# Reshaping a minibinder against a PilZ domain-containing protein

The starting design is an 84-residue minibinder that lays a strand and a helix against a PilZ domain-containing protein from unclassified Candidatus Omnitrophota.

Target sequence: MYSAYRTDRRRFKRMRVRLAAVYSIEAPEYVKNILDGGEFEAITLDVSEGGLSLLAEHYLPKQTIIRLKLIVFEIANGGCANFYEPVTAIGNVRSVYEWDNDQYRLGVFFQDISIAHQQKLSDLVNSSLKKEMLVPV

Starting binder: MKEELKAEVEEIVDDLVEKVLASSEEKEFSGILRFIDADGEPASVTISAKRVNGWLKVTAEPDKENDYFQFIIEAVAIQLAKLL

Backbone model:
Amino acid sequence: MYSAYRTDRRRFKRMRVRLAAVYSIEAPEYVKNILDGGEFEAITLDVSEGGLSLLAEHYLPKQTIIRLKLIVFEIANGGCANFYEPVTAIGNVRSVYEWDNDQYRLGVFFQDISIAHQQKLSDLVNSSLKKEMLVPV
Amino acid sequence: MKEELKAEVEEIVDDLVEKVLASSEEKEFSGILRFIDADGEPASVTISAKRVNGWLKVTAEPDKENDYFQFIIEAVAIQLAKLL
């Protein structure tokens, strides 16, 4: 675990995407105790190889460590949705902003994610960017 | 209405996962979510699940374009994340 003074978290391309997420608190213990454990629901606002933003119903202080599960899904031609295996990661809450209707925007940096799962996120981001670039005029 | 719709999705997904896990064959199970869309028109989403080579495959298919579909697929995904 390294880099006490994070310079720029924008080394990875970010994609606006709305994915379902479930998270649980790993640390610190006092946050885990306040929220009485368990799993919590959230939606992503954006995703990258190195992190994501969540729209969540609970305040989490900076430096909270969470375990994330993301369900990647896609909408195929004809409007059918297909659901894939969860992507899992350990994340560090780096920012928190109050949002409308008692929700919070959490900026999360991935501290631990498997190479395979990180590649899935990279593929998702790159695939969506290509689609946006190819929009006909 | 959305809280009722979410609860119904959760029930359908729970039932489908239970049925697929109890089955040793590649049998497809389906549940139909029926609702009234934002325009006041009847709409439905068919949620299907089956075992494929030891994997759980889930799909959601709307009968037509509707404003609640994104909410519904997010609810399906959340429930799958809780169960898996």

All structures and binding outcomes here are computed, and none has been measured.

The binder's strand 3 pairs with a target strand, its Val58 and Ala60 forming backbone hydrogen bonds to target Phe83 and Ala81. Helix 2 covers a largely hydrophobic patch that includes target Ala20, Val22, Ile71, Phe73 and Phe83. Salt bridges join binder Lys6 and Lys82 to target Glu41, and binder Glu74 to target Arg18.

Each step applies two swaps to the incumbent, the best design so far, so neither swap can be judged alone.

## Step 1

Is V58N with A81E an upgrade?

Prediction: No, a large downgrade.

In the incumbent, binder Val58 rests on target Phe83, while binder Ala81 nestles against target Val22 and Ile71. The variant cannot be placed reliably, so its contacts are unknown. Forcing a charged glutamate into a small, greasy site is a plausible cost.

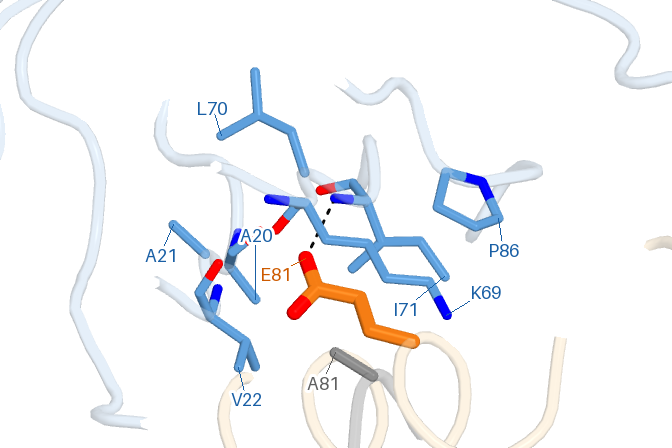
A81E near target Val22, Lys69 and Ile71, with the old side chain gray, the new one orange and target residues blue. The close-ups each come from a single predicted structure, whose polar contacts are dashed; only those that persist from model to model count as bonds in the text.

## Step 2

Do T59I and I78R make the binder bind better?

Prediction: No, it is expected to bind worse.

Binder Thr59 only grazes the target strand, whereas Ile78 in helix 2 lies against target Ala20 and Glu41. Arginine might seem a natural partner for that glutamate, but no dependable bound structure emerges. Its charge may sit poorly on the nonpolar part of the site.

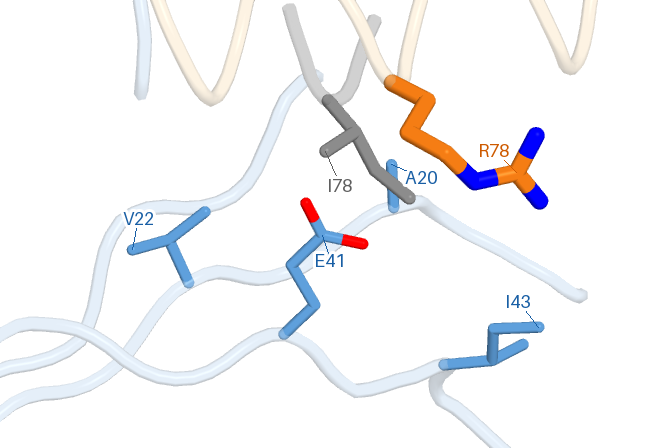
I78R beside target Ala20, Val22, Glu41 and Ile43.

## Step 3

With F69N and L84V, does the binder become less sticky?

Prediction: Yes, less sticky in the model.

Phe69 in helix 2 covers target Ala81, and the binder's terminal Leu84 just brushes target Lys69. The variant's placement is uncertain, but trading an aromatic ring for a small polar amide probably sacrifices useful packing.

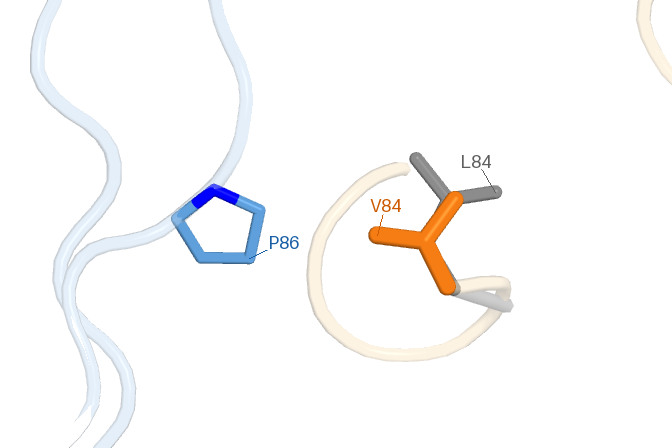
L84V near target Pro86.

## Step 4

Is F69W with I78W an upgrade?

Prediction: Yes, an upgrade.

Binder Trp69 keeps the contact with target Ala81. Binder Trp78 retains isoleucine's partners, target Ala20 and Glu41, adds Ile43, and hydrogen-bonds to the target backbone at Ala21 and Ala42. A broad ring carrying an NH donor seems to suit this mix of nonpolar surface and exposed backbone. Both swaps join the incumbent.

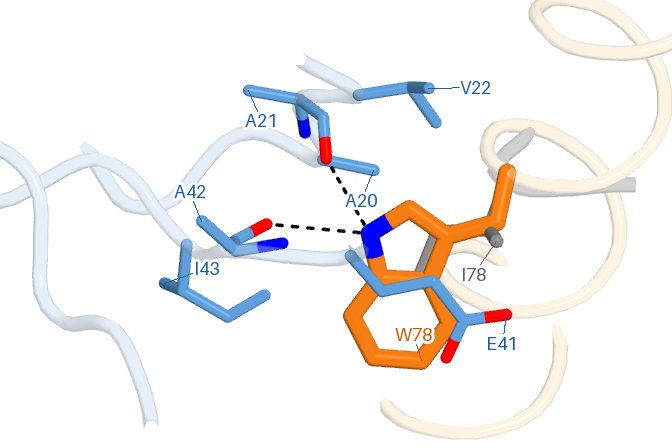
I78W among target Ala20, Ala21, Glu41, Ala42 and Ile43.

## Step 5

Do Q70E and E74A improve binding?

Prediction: No, computed binding stays about the same.

Shortening binder Glu74 removes its salt bridge to target Arg18 and its contact with Ile43. One helical turn away, Glu70 takes over the bridge, where glutamine scarcely reached the target. The changes may cancel, and the incumbent stays.

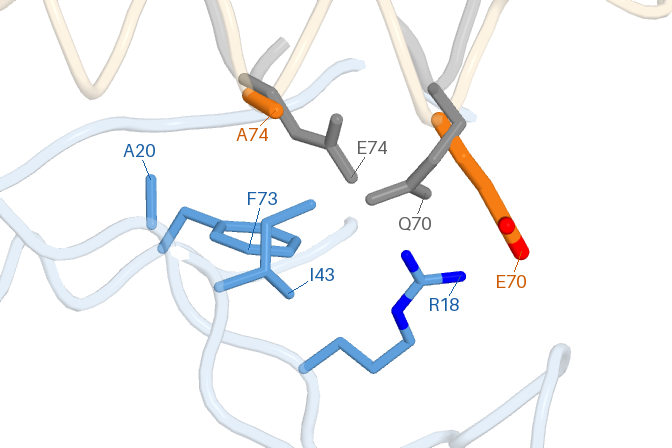
Q70E and E74A near target Arg18, Ala20, Ile43 and Phe73.

## Step 6

Do V58L and W69S make the binder less sticky?

Prediction: Yes, modelled binding is far weaker.

Binder Leu58 preserves valine's backbone bond and packing with target Phe83. Binder Ser69, however, makes no lasting contact where tryptophan covered target Ala81, and binder Lys6 loses its bridge to target Glu41. As in step 3, removing the ring at 69 is a likely cost.

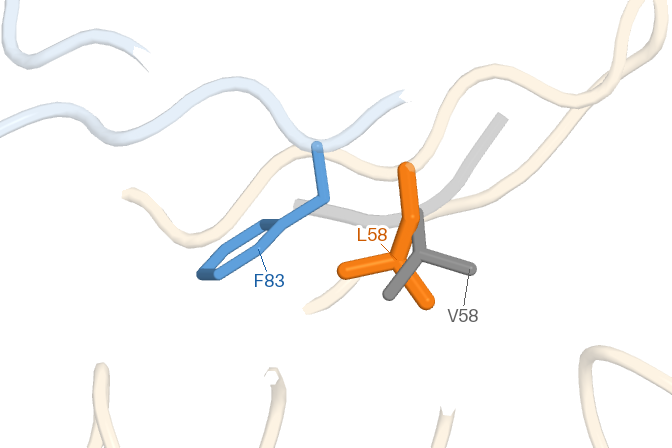
V58L against target Phe83.

## Step 7

Is A77Y with A81V an upgrade?

Prediction: No, a steep downgrade.

Both alanines in helix 2 face target Ile71. Binder Tyr77 gains backbone hydrogen bonds and reaches target Ala20, Phe73 and Pro136. Yet binder Val81 loses alanine's contact with target Val22 and its backbone bond to target Lys69, and binder Lys6 again parts from target Glu41. The added bulk probably prevents the helix from seating closely, despite the new contacts.

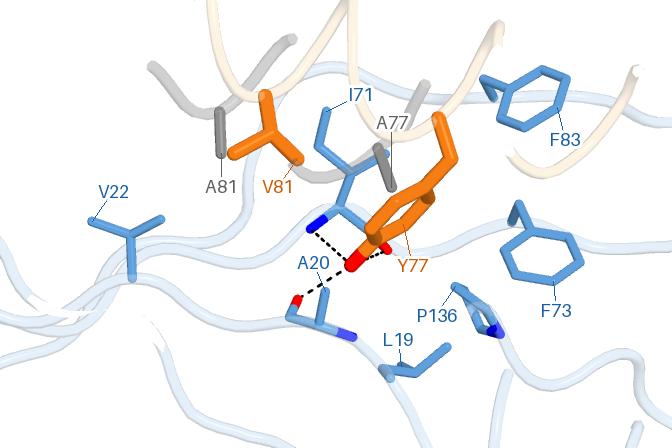
A77Y and A81V among target Ala20, Val22, Ile71, Phe73 and Phe83.

## Step 8

Does the binder bind better with K57T and V76F?

Prediction: No, it is expected to bind far worse.

On strand 3, Thr57 meets target Tyr84, where lysine only skimmed Asn82. In helix 2, Phe76 contacts target Phe83 as valine did, but binder Val58 loses that same partner, and the Lys6 salt bridge disappears. The new ring may crowd an already occupied site.

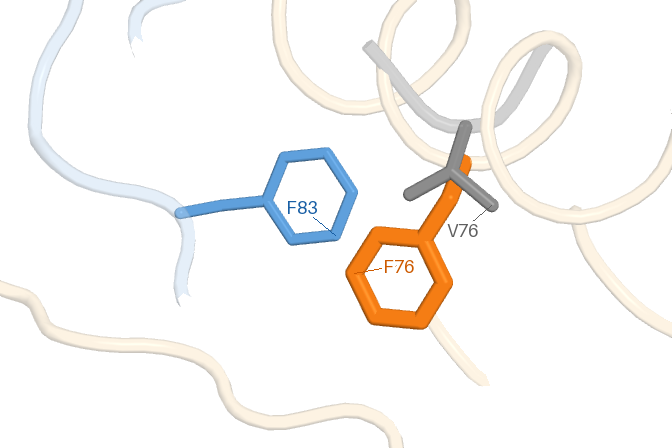
V76F against target Phe83.

## Step 9

Is the A60W and A77W variant less sticky?

Prediction: Yes, much less sticky by computation.

Binder Ala60 and Ala77 flank target Phe83 from strand and helix. With tryptophan at both, the model finds no convincing arrangement. Together with step 7, this suggests little spare room here.

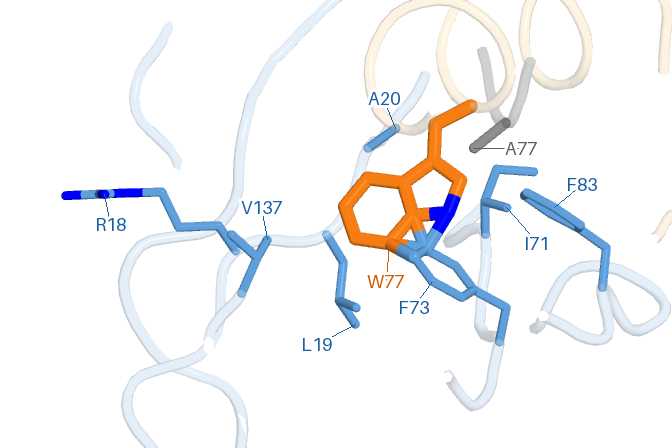
A77W near target Ala20, Ile71, Phe73 and Phe83.

## Step 10

Is I73K with W78T an upgrade?

Prediction: No, a major downgrade.

Binder Lys73 keeps isoleucine's contacts with target Ala81 and Phe83 but loses Phe73, and brings a charge into hydrophobic surroundings. Binder Thr78 touches only target Glu41, giving up tryptophan's wider packing and backbone bonds. Either change could hurt.

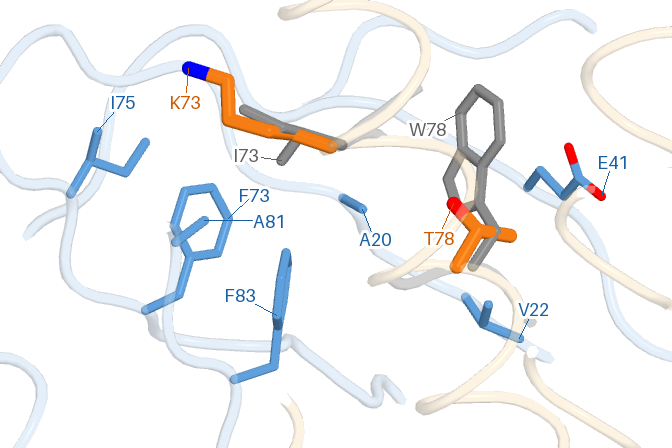
I73K and W78T with target Ala20, Glu41, Phe73, Ala81 and Phe83.

## Step 11

Do V58G and P62R strengthen binding?

Prediction: Yes, predicted binding goes up.

Binder Gly58 gives up packing on target Phe83 but keeps the backbone bond. Binder Arg62 rests against target Gly79 and forms a backbone hydrogen bond with it, where proline hardly touched. Proline lacks a backbone NH, so replacing it plausibly extends the strand pairing. Binder Trp69 also spreads onto target Gly79 and Cys80, and binder Ile73 reaches target Ile75. Both swaps are carried forward.

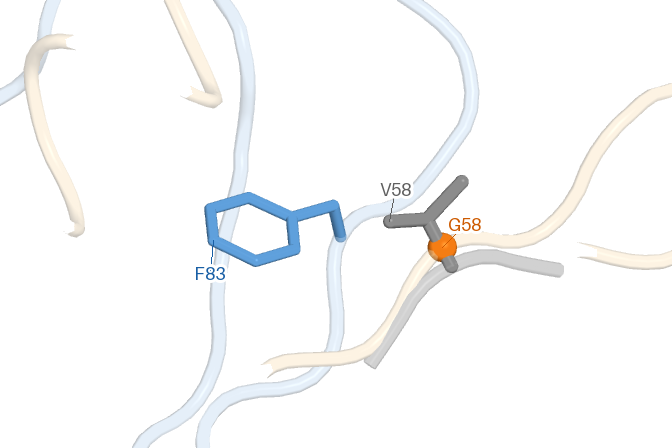
V58G beside target Phe83.

## Step 12

Do Q70Y and W78M reduce stickiness?

Prediction: No, the model finds it about equally sticky.

Binder Met78 holds target Ala20 and Glu41 but loses tryptophan's other packing and its hydrogen bonds. Binder Tyr70 settles against target Ile75, which glutamine only brushed. That gain may offset the loss, or methionine may simply be adequate. The incumbent remains.

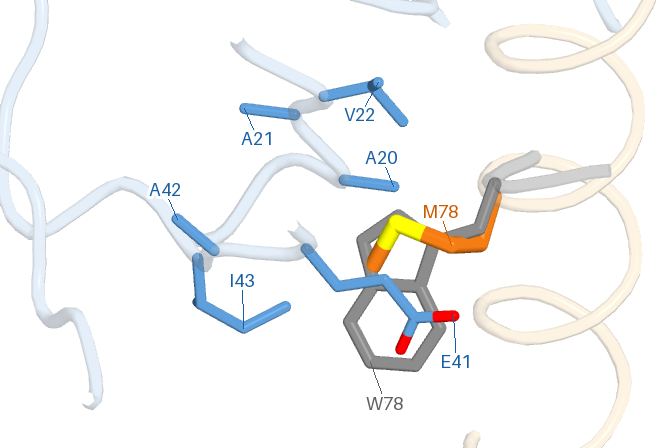
W78M among target Ala20, Val22, Glu41 and Ile43.

## Step 13

Is G58M with I73F an upgrade?

Prediction: No, a downgrade.

Binder Met58 restores side-chain contact with target Phe83, but binder Leu80 loses its own. The phenylalanine at binder position 73 keeps target Phe73, Ile75 and Phe83 while losing Ala81. These modest changes do not clearly explain the drop.

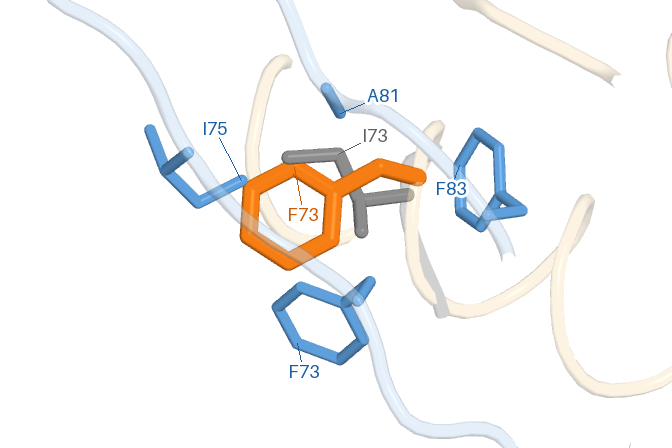
I73F among target Phe73, Ile75, Ala81 and Phe83.

## Step 14

Do Q70E and I73L give better binding?

Prediction: No, computed binding is worse.

This time binder Glu70 finds no stable partner, and binder Glu74 is still present to compete for target Arg18. Binder Leu73 keeps target Phe73 and Ala81 but loses Ile75 and Phe83, and the Lys6 bridge breaks. Isoleucine's branching may fit this site better than leucine's.

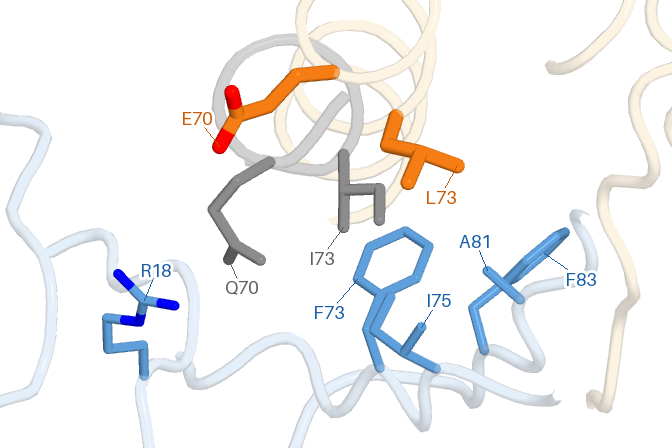
I73L and Q70E near target Arg18, Phe73, Ile75 and Phe83.

## Step 15

With K6Y and W78H, is the binder less sticky?

Prediction: Yes, it is expected to be less sticky.

In helix 1, Tyr6 replaces the salt bridge to target Glu41 with a hydrogen bond. Binder His78 preserves tryptophan's backbone bonds but no longer packs against target Val22, Ala42 or Ile43. Lost charge pairing, reduced coverage or both may be responsible.

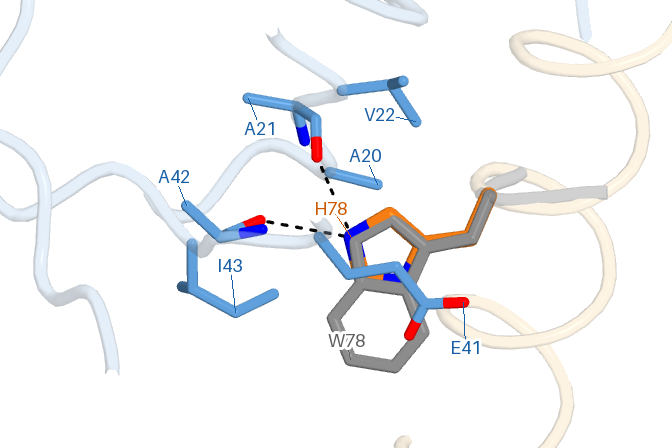
W78H among target Ala21, Val22, Glu41, Ala42 and Ile43.

## Step 16

Is T59G with E74Y an upgrade?

Prediction: Yes, an upgrade.

Binder position 59 remains at the fringe of the interface. Binder Tyr74 trades the salt bridge with target Arg18 for a hydrogen bond to its backbone, keeps target Ile43 and adds Ala20 and Phe73. A ring with a polar tip plausibly serves this site better than a charge. Both swaps are kept.

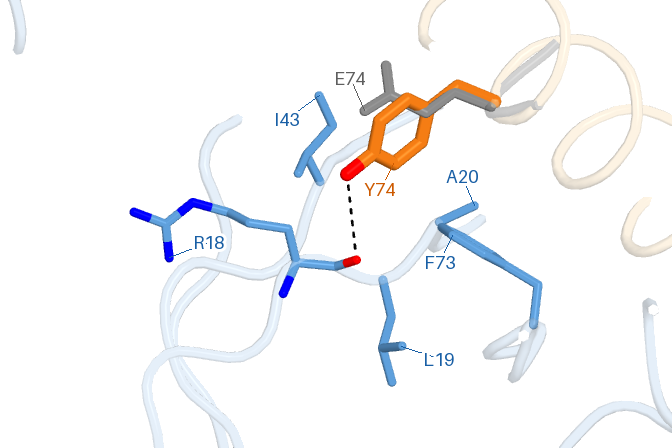
E74Y among target Arg18, Ala20, Ile43 and Phe73.

## What this target wants

The best design overall carries V58G, T59G, P62R, F69W, E74Y and I78W. It is predicted to bind far better than the start, with a confidently modelled interface.

Final binder: MKEELKAEVEEIVDDLVEKVLASSEEKEFSGILRFIDADGEPASVTISAKRVNGWLKGGAERDKENDYWQFIIYAVAWQLAKLL

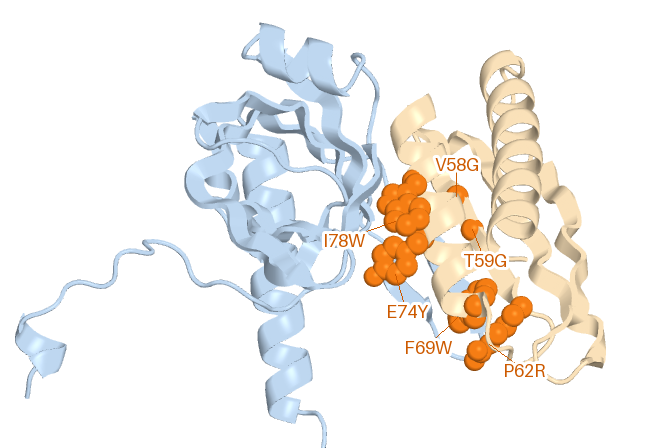
The whole final complex, with the target pale blue, the binder pale orange and side chains that differ from the start as orange spheres.

The predictions favor backbone pairing from binder positions 58, 60 and 62 to target Phe83, Ala81 and Gly79. Glycine suffices at 58, and 62 appears to benefit from a backbone NH.

Along helix 2, they favor tryptophan at 69 over target Gly79 to Ala81, and isoleucine at 73 between target Phe73, Ile75 and Phe83. Tyrosine at 74 and tryptophan at 78 combine packing around target Ala20 and Ile43 with hydrogen bonds to its backbone, although methionine at 78 holds level alongside Tyr70. Binder Lys6 and Lys82 supply positive partners for target Glu41.

The predictions disfavor enlarging binder Ala60, Val76, Ala77 or Ala81, placing small polar residues at 69 or 78, and introducing charge at 73, 78 or 81. Because every swap comes paired, these preferences remain inferences.